Scientist: The target is a MarR family winged helix-turn-helix transcriptional regulator from Rhodobacterales: MTSNPEVPKFDQDRVQRGRDIYDLCSAISKESMKRRQAQLGLIGLSAGTASFIRAVGDREDLTLSDVARALRVETATLSSLAVRMERDGLLIRQPSPKDKRAMLLCLTPRARELGQQAELIANVELADVTYGLSEPEQIQLVKSLKHVLQNLDDISM

The starting design is a 65-residue minibinder: MSEEELEKIRLASNKVFFEWSESDDEDGDDTFDGLISRLNKALPEYSNDDDIINLAFFIIHAILF

How does it sit?

Colleague: All the structures and binding effects here are computed, not measured. The binder's first helix lays F17 and F18 against target G48, while N14 hydrogen-bonds to the backbone of target L71 and R72. F32 in the second helix, F57 and L64 in the third, and the terminal F65 gather on and around target M33.

Scientist: What happens with R10T and F58Q together?

Colleague: Binder R10 rests against target R72, and F58 grazes target S29. The mutant is predicted to bind more tightly and becomes the working design. T10 still touches R72, while Q58 has no lasting contact. Relief of repulsion between the arginines may help, but the pair does not separate the two effects.

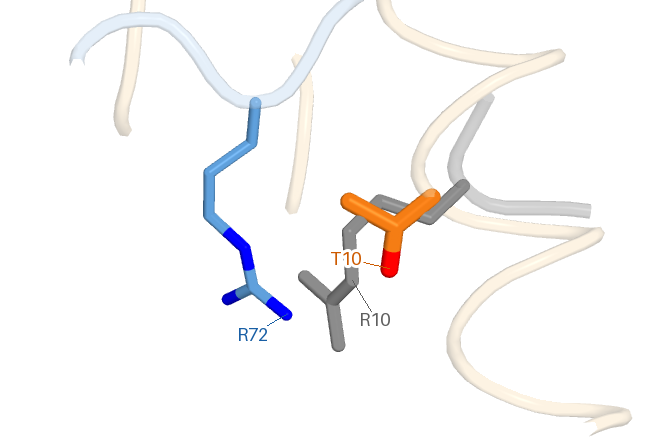
R10T beside target R72, with the old side chain gray, the new one orange and target residues blue. The close-ups each come from a single predicted structure, whose polar contacts are dashed; some don't hold up in repeat predictions, and the text doesn't count them.

Scientist: And L64H?

Colleague: L64 touches target M33, R36 and A47. The mutation is predicted to be advantageous and is kept. Histidine lies against target S51 and L71 instead, hydrogen-bonding to S51. Its ring probably suits this spot by offering both packing and a polar partner.

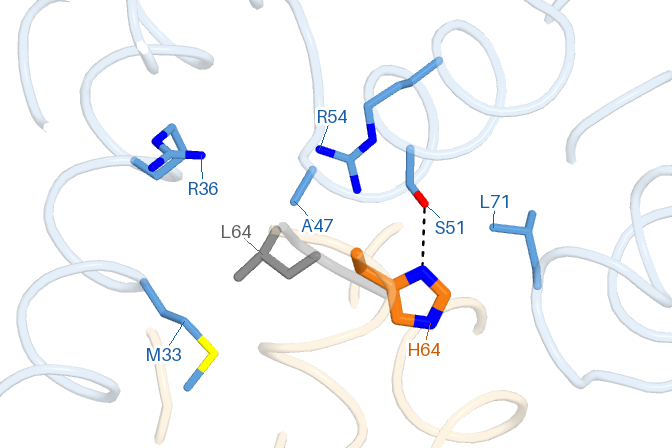
L64H among target M33, R36, A47, S51 and L71.

Scientist: What about F32I?

Colleague: Binder F32 leans on target M33 and K34. The change is predicted to be tolerated, with no gain, so F32 stays. Isoleucine keeps both contacts and adds target K30, suggesting that a ring is unnecessary.

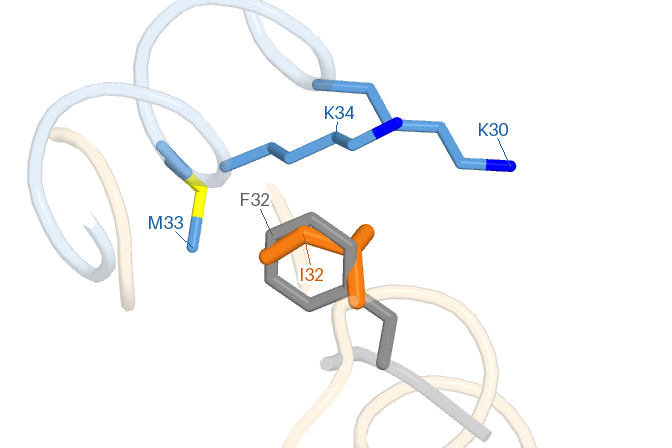
F32I near target K30, M33 and K34.

Scientist: How does F65W fare?

Colleague: F65 nestles against target M33, R36 and A47, with a backbone hydrogen bond to R36. This mutant is predicted to bind more weakly. Tryptophan keeps those neighbours but trades that bond for one to the backbone of target S32. The larger ring may fit less comfortably.

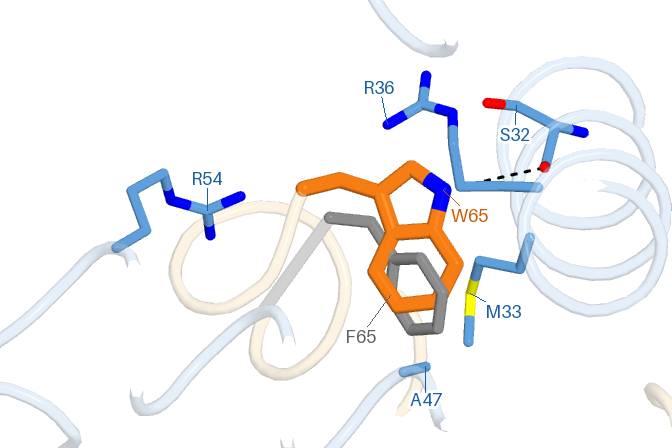
F65W with target S32, M33, R36 and A47.

Scientist: And F32S?

Colleague: This removes the ring lying on target M33 and K34. Predicted binding is about the same, and the working design stands. Serine only brushes target K30 and K34, so packing here seems to contribute little.

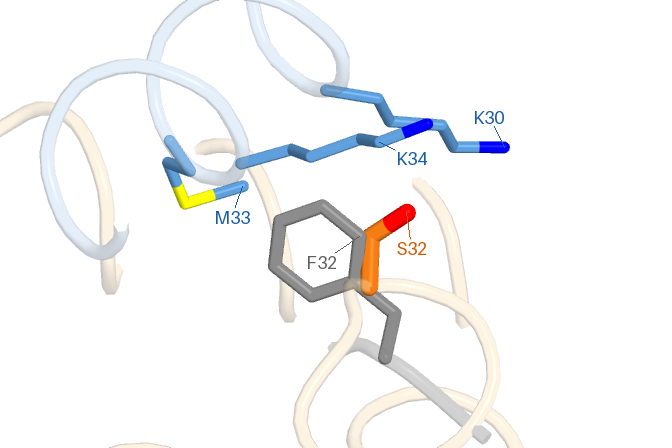
F32S beside target K30, M33 and K34.

Scientist: What do S21Y and E22L do in the first helix?

Colleague: S21 hydrogen-bonds to target S46 and the G48 backbone. E22 forms a salt bridge with target R84 and hydrogen bonds to S80 and the L81 backbone. The pair is predicted to be damaging. Tyrosine bonds to target Q37 instead, while leucine still touches L81 but cannot pair with the charge of R84. Losing the original polar contacts probably hurts, though either mutation could be responsible.

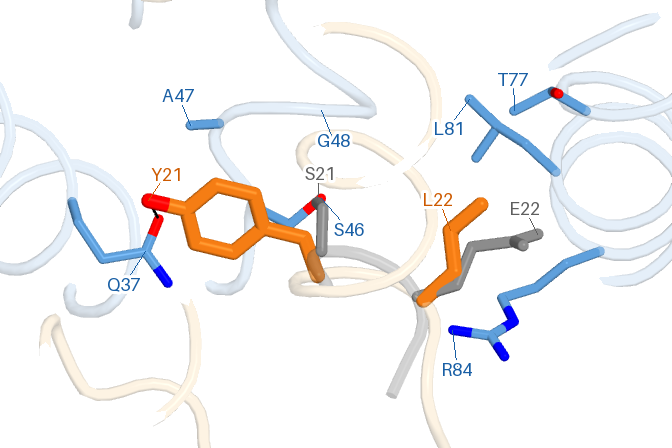
S21Y and E22L with target Q37, S46, G48, L81 and R84.

Scientist: What about F32L?

Colleague: The starting point is again phenylalanine on target M33 and K34. Leucine is predicted to be tolerated, but is not adopted. It touches only target K30, another sign that those contacts are dispensable.

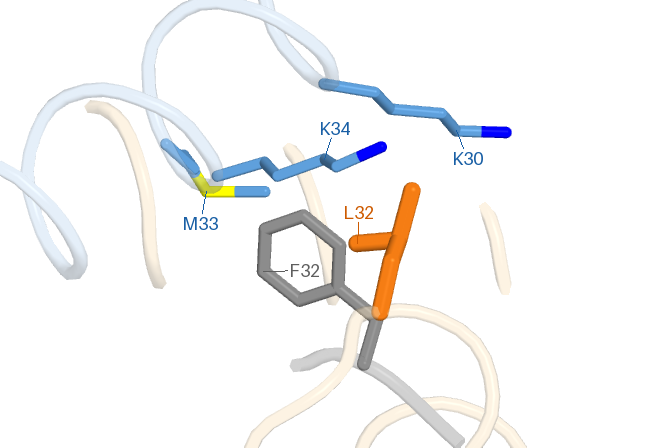
F32L near target K30, M33 and K34.

Scientist: And I63V with H64L, in the third helix?

Colleague: I63 contacts target L71 and R72, and H64 bonds to target S51. The mutant is predicted to bind more weakly. The shorter valine loses that packing, though its backbone bonds to S51, and leucine returns to target M33, R36 and A47. This fits the earlier preference for histidine, with valine's share uncertain.

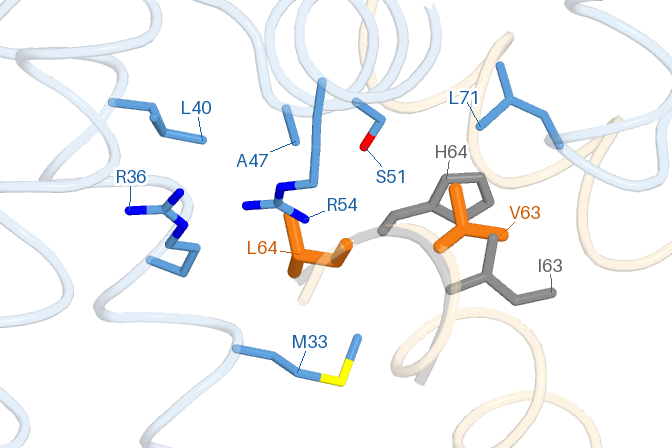
I63V and H64L among target M33, R36, A47, S51 and L71.

Scientist: What does L11I do?

Colleague: L11, in the first helix, touches target V73. Predicted binding is essentially unchanged, so leucine stays. Isoleucine meets target E74 instead, apparently an even trade along the same loop.

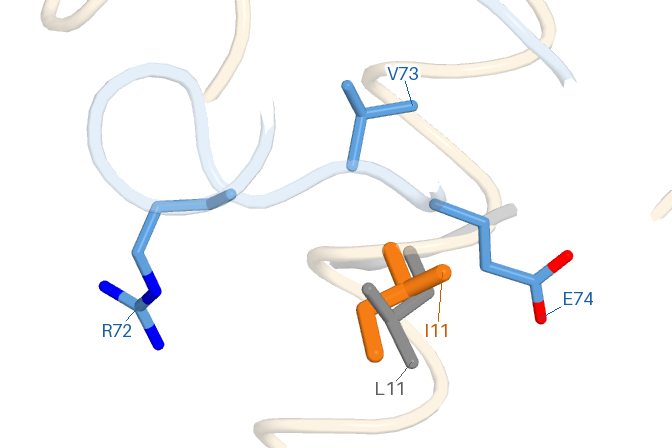
L11I beside target R72, V73 and E74.

Scientist: How about D30Y with F32D?

Colleague: D30, in a binder loop, makes a salt bridge with target K34, and F32 touches target M33 and K34. The pair is predicted to be tolerated and is not carried forward. Neither new residue holds a contact, which suggests that neither original side chain is essential.

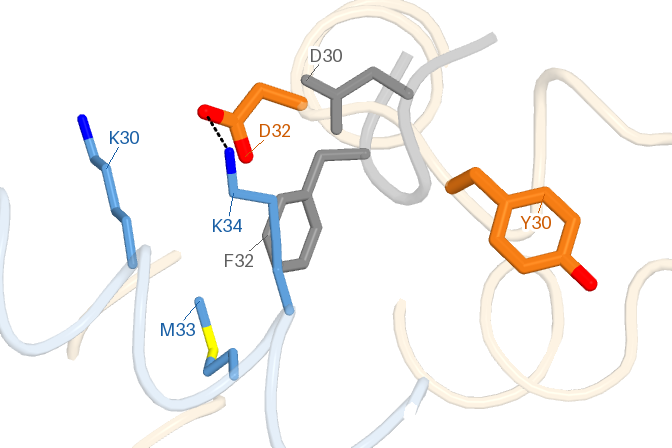
D30Y and F32D near target K30, M33 and K34.

Scientist: And F32Y?

Colleague: This adds a hydroxyl to the ring facing target M33 and K34. The mutant is predicted to bind about as tightly, leaving F32 in place. Tyrosine rests on target K30 while binder T31 picks up M33. The position seems largely indifferent to chemistry.

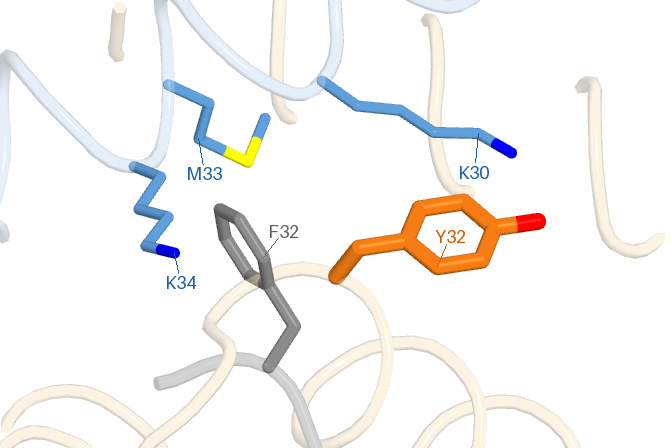
F32Y with target K30, M33 and K34.

Scientist: What happens with N14V and T31S?

Colleague: N14 hydrogen-bonds to the backbone of target L71 and R72, while the binder's loop residue T31 has no stable contact. The mutant is predicted to bind far more weakly. Valine still touches target R72 and V73, but its side chain cannot hydrogen-bond, and S31 merely skims target Q37. Losing the amide is the likelier cause, although no mutant tests it alone.

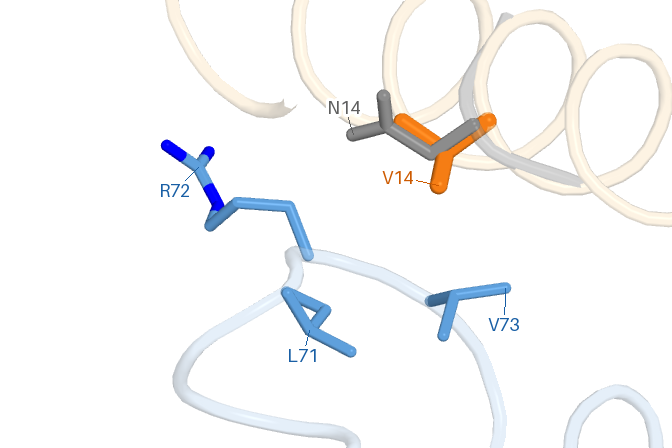
N14V against target L71, R72 and V73.

Scientist: And F57Y with F65R?

Colleague: F57 covers target K30 and M33, and F65 covers target M33, R36 and A47. Together the mutations are predicted to be severely damaging. Tyrosine leaves M33 and bonds to the backbone of target S29. Arginine loses the packing and makes only a backbone bond to target R54. Uncovering M33 and bringing positive charge near target arginines could both contribute.

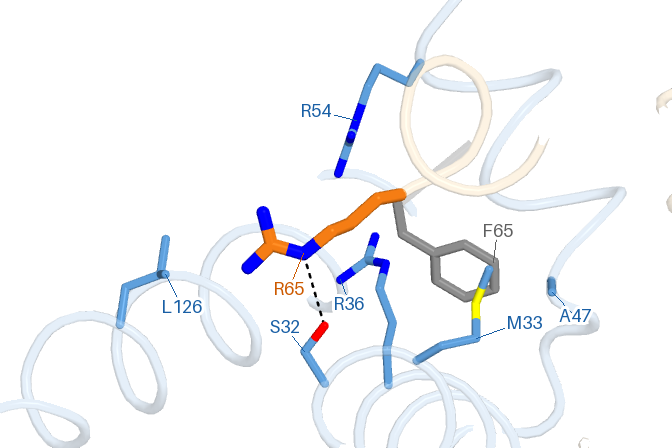
F65R among target M33, R36, A47 and R54.

Scientist: What about T10Y?

Colleague: T10 sits against target R72. Tyrosine is predicted to be tolerated, and threonine stays. The ring touches the same arginine, so size seems to matter little between these uncharged residues.

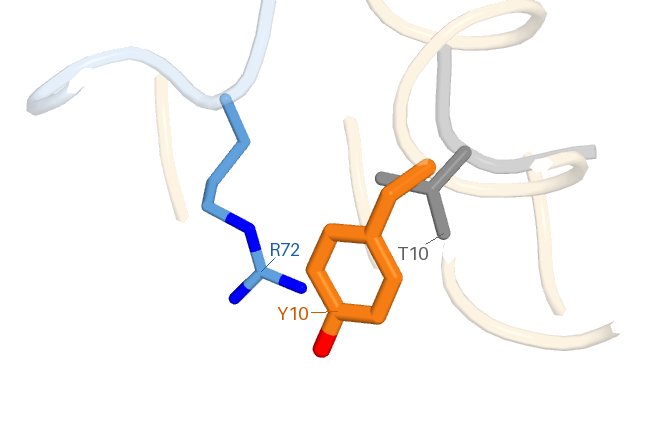
T10Y beside target R72.

Scientist: How does D30L fare?

Colleague: Binder D30 pairs with target K34. This mutant is predicted to bind more tightly and becomes the working design. The salt bridge goes, the L30 backbone bonds to target Q37, and binder F57 and H61 gain contacts with target S29. The binder may settle differently, but the contacts do not explain why leucine helps when tyrosine, alongside F32D, does not.

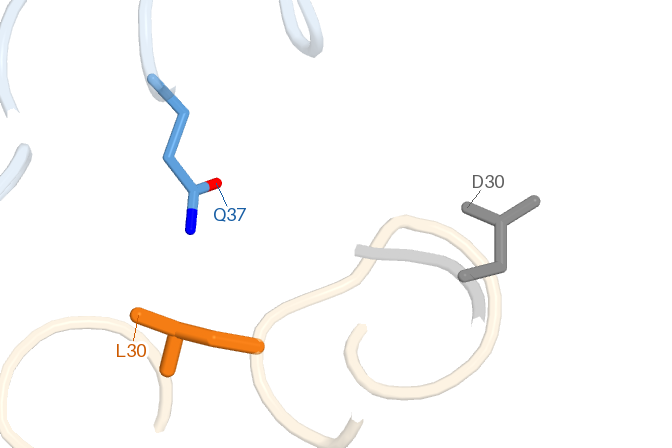
D30L near target Q37, with the old binder laid onto the new pose.

Scientist: And Q58F?

Colleague: Q58 only grazes target S29. Restoring phenylalanine is predicted to be damaging. The ring reaches target C25, S26 and S29, but binder F57 loses its contact with S29, and H61 its hydrogen bond there. The extra bulk may displace more useful interactions.

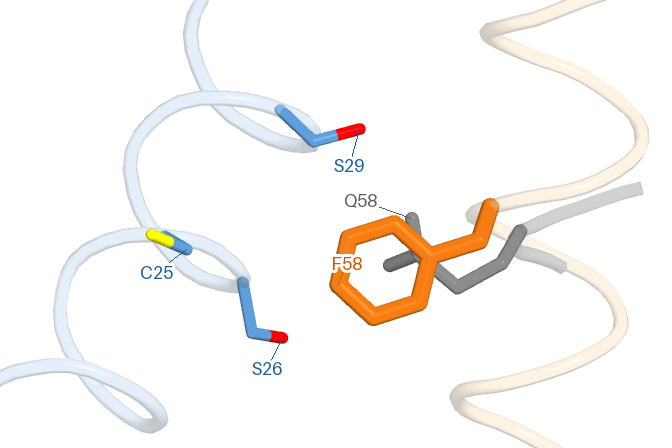
Q58F with target C25, S26 and S29.

Scientist: What does F57E do?

Colleague: F57 spans target S29, K30 and M33. The mutant is predicted to bind more weakly. Glutamate scarcely reaches M33, and binder H61 loses hold of S29. A charged group is probably a poor substitute for a ring lying on methionine and the hydrocarbon part of lysine.

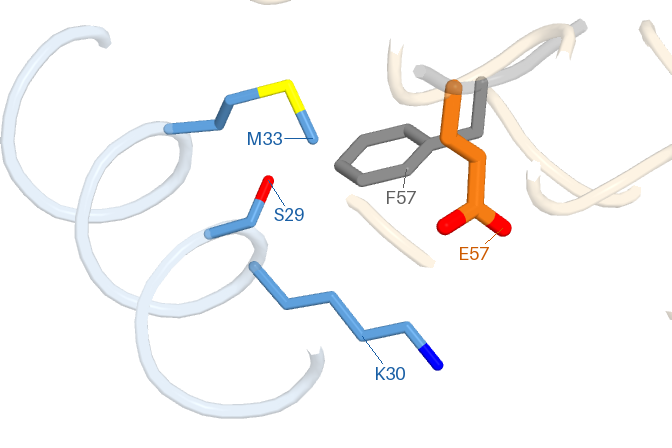
F57E near target S29, K30 and M33.

Scientist: Which design is best overall?

Colleague: The one carrying R10T, D30L, F58Q and L64H, which is predicted to bind far more tightly than the start, with a confidently modelled interface: MSEEELEKITLASNKVFFEWSESDDEDGDLTFDGLISRLNKALPEYSNDDDIINLAFQIIHAIHF

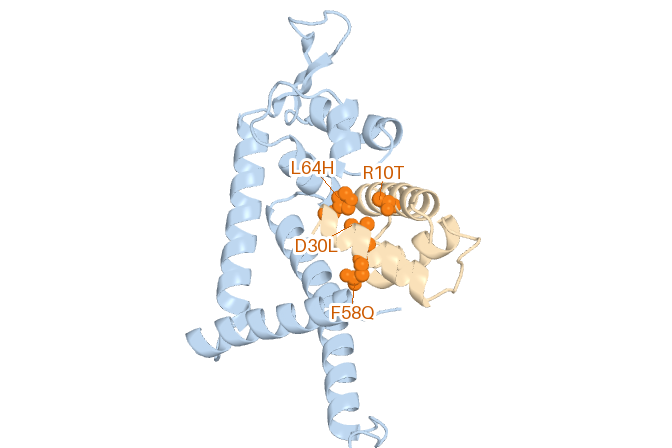
The final complex, with the target pale blue, the binder pale orange and side chains that differ from the start as orange spheres.

Scientist: So what does this target want from a binder?

Colleague: The predictions favor nonpolar packing alongside well-placed polar groups. Phenylalanines at binder positions 57 and 65 cover target M33, and histidine at 64 bonds to target S51. In the first helix, they favor asparagine at 14 for the target's L71 and R72 backbone, a small polar residue at 21, and glutamate at 22 facing target R84, although that evidence comes from paired mutations. Binder F17 and F18 pack around target G48 but are untested.

Leucine is preferred to aspartate at binder position 30, and glutamine to phenylalanine at 58. An uncharged residue at 10 appears to suit target R72, position 11 accepts leucine or isoleucine, and 32 tolerates every substitution tried. The predictions argue against charge at 57 and probably 65, a larger ring at 65, and giving up the first helix's hydrogen bonds for bulky or greasy side chains.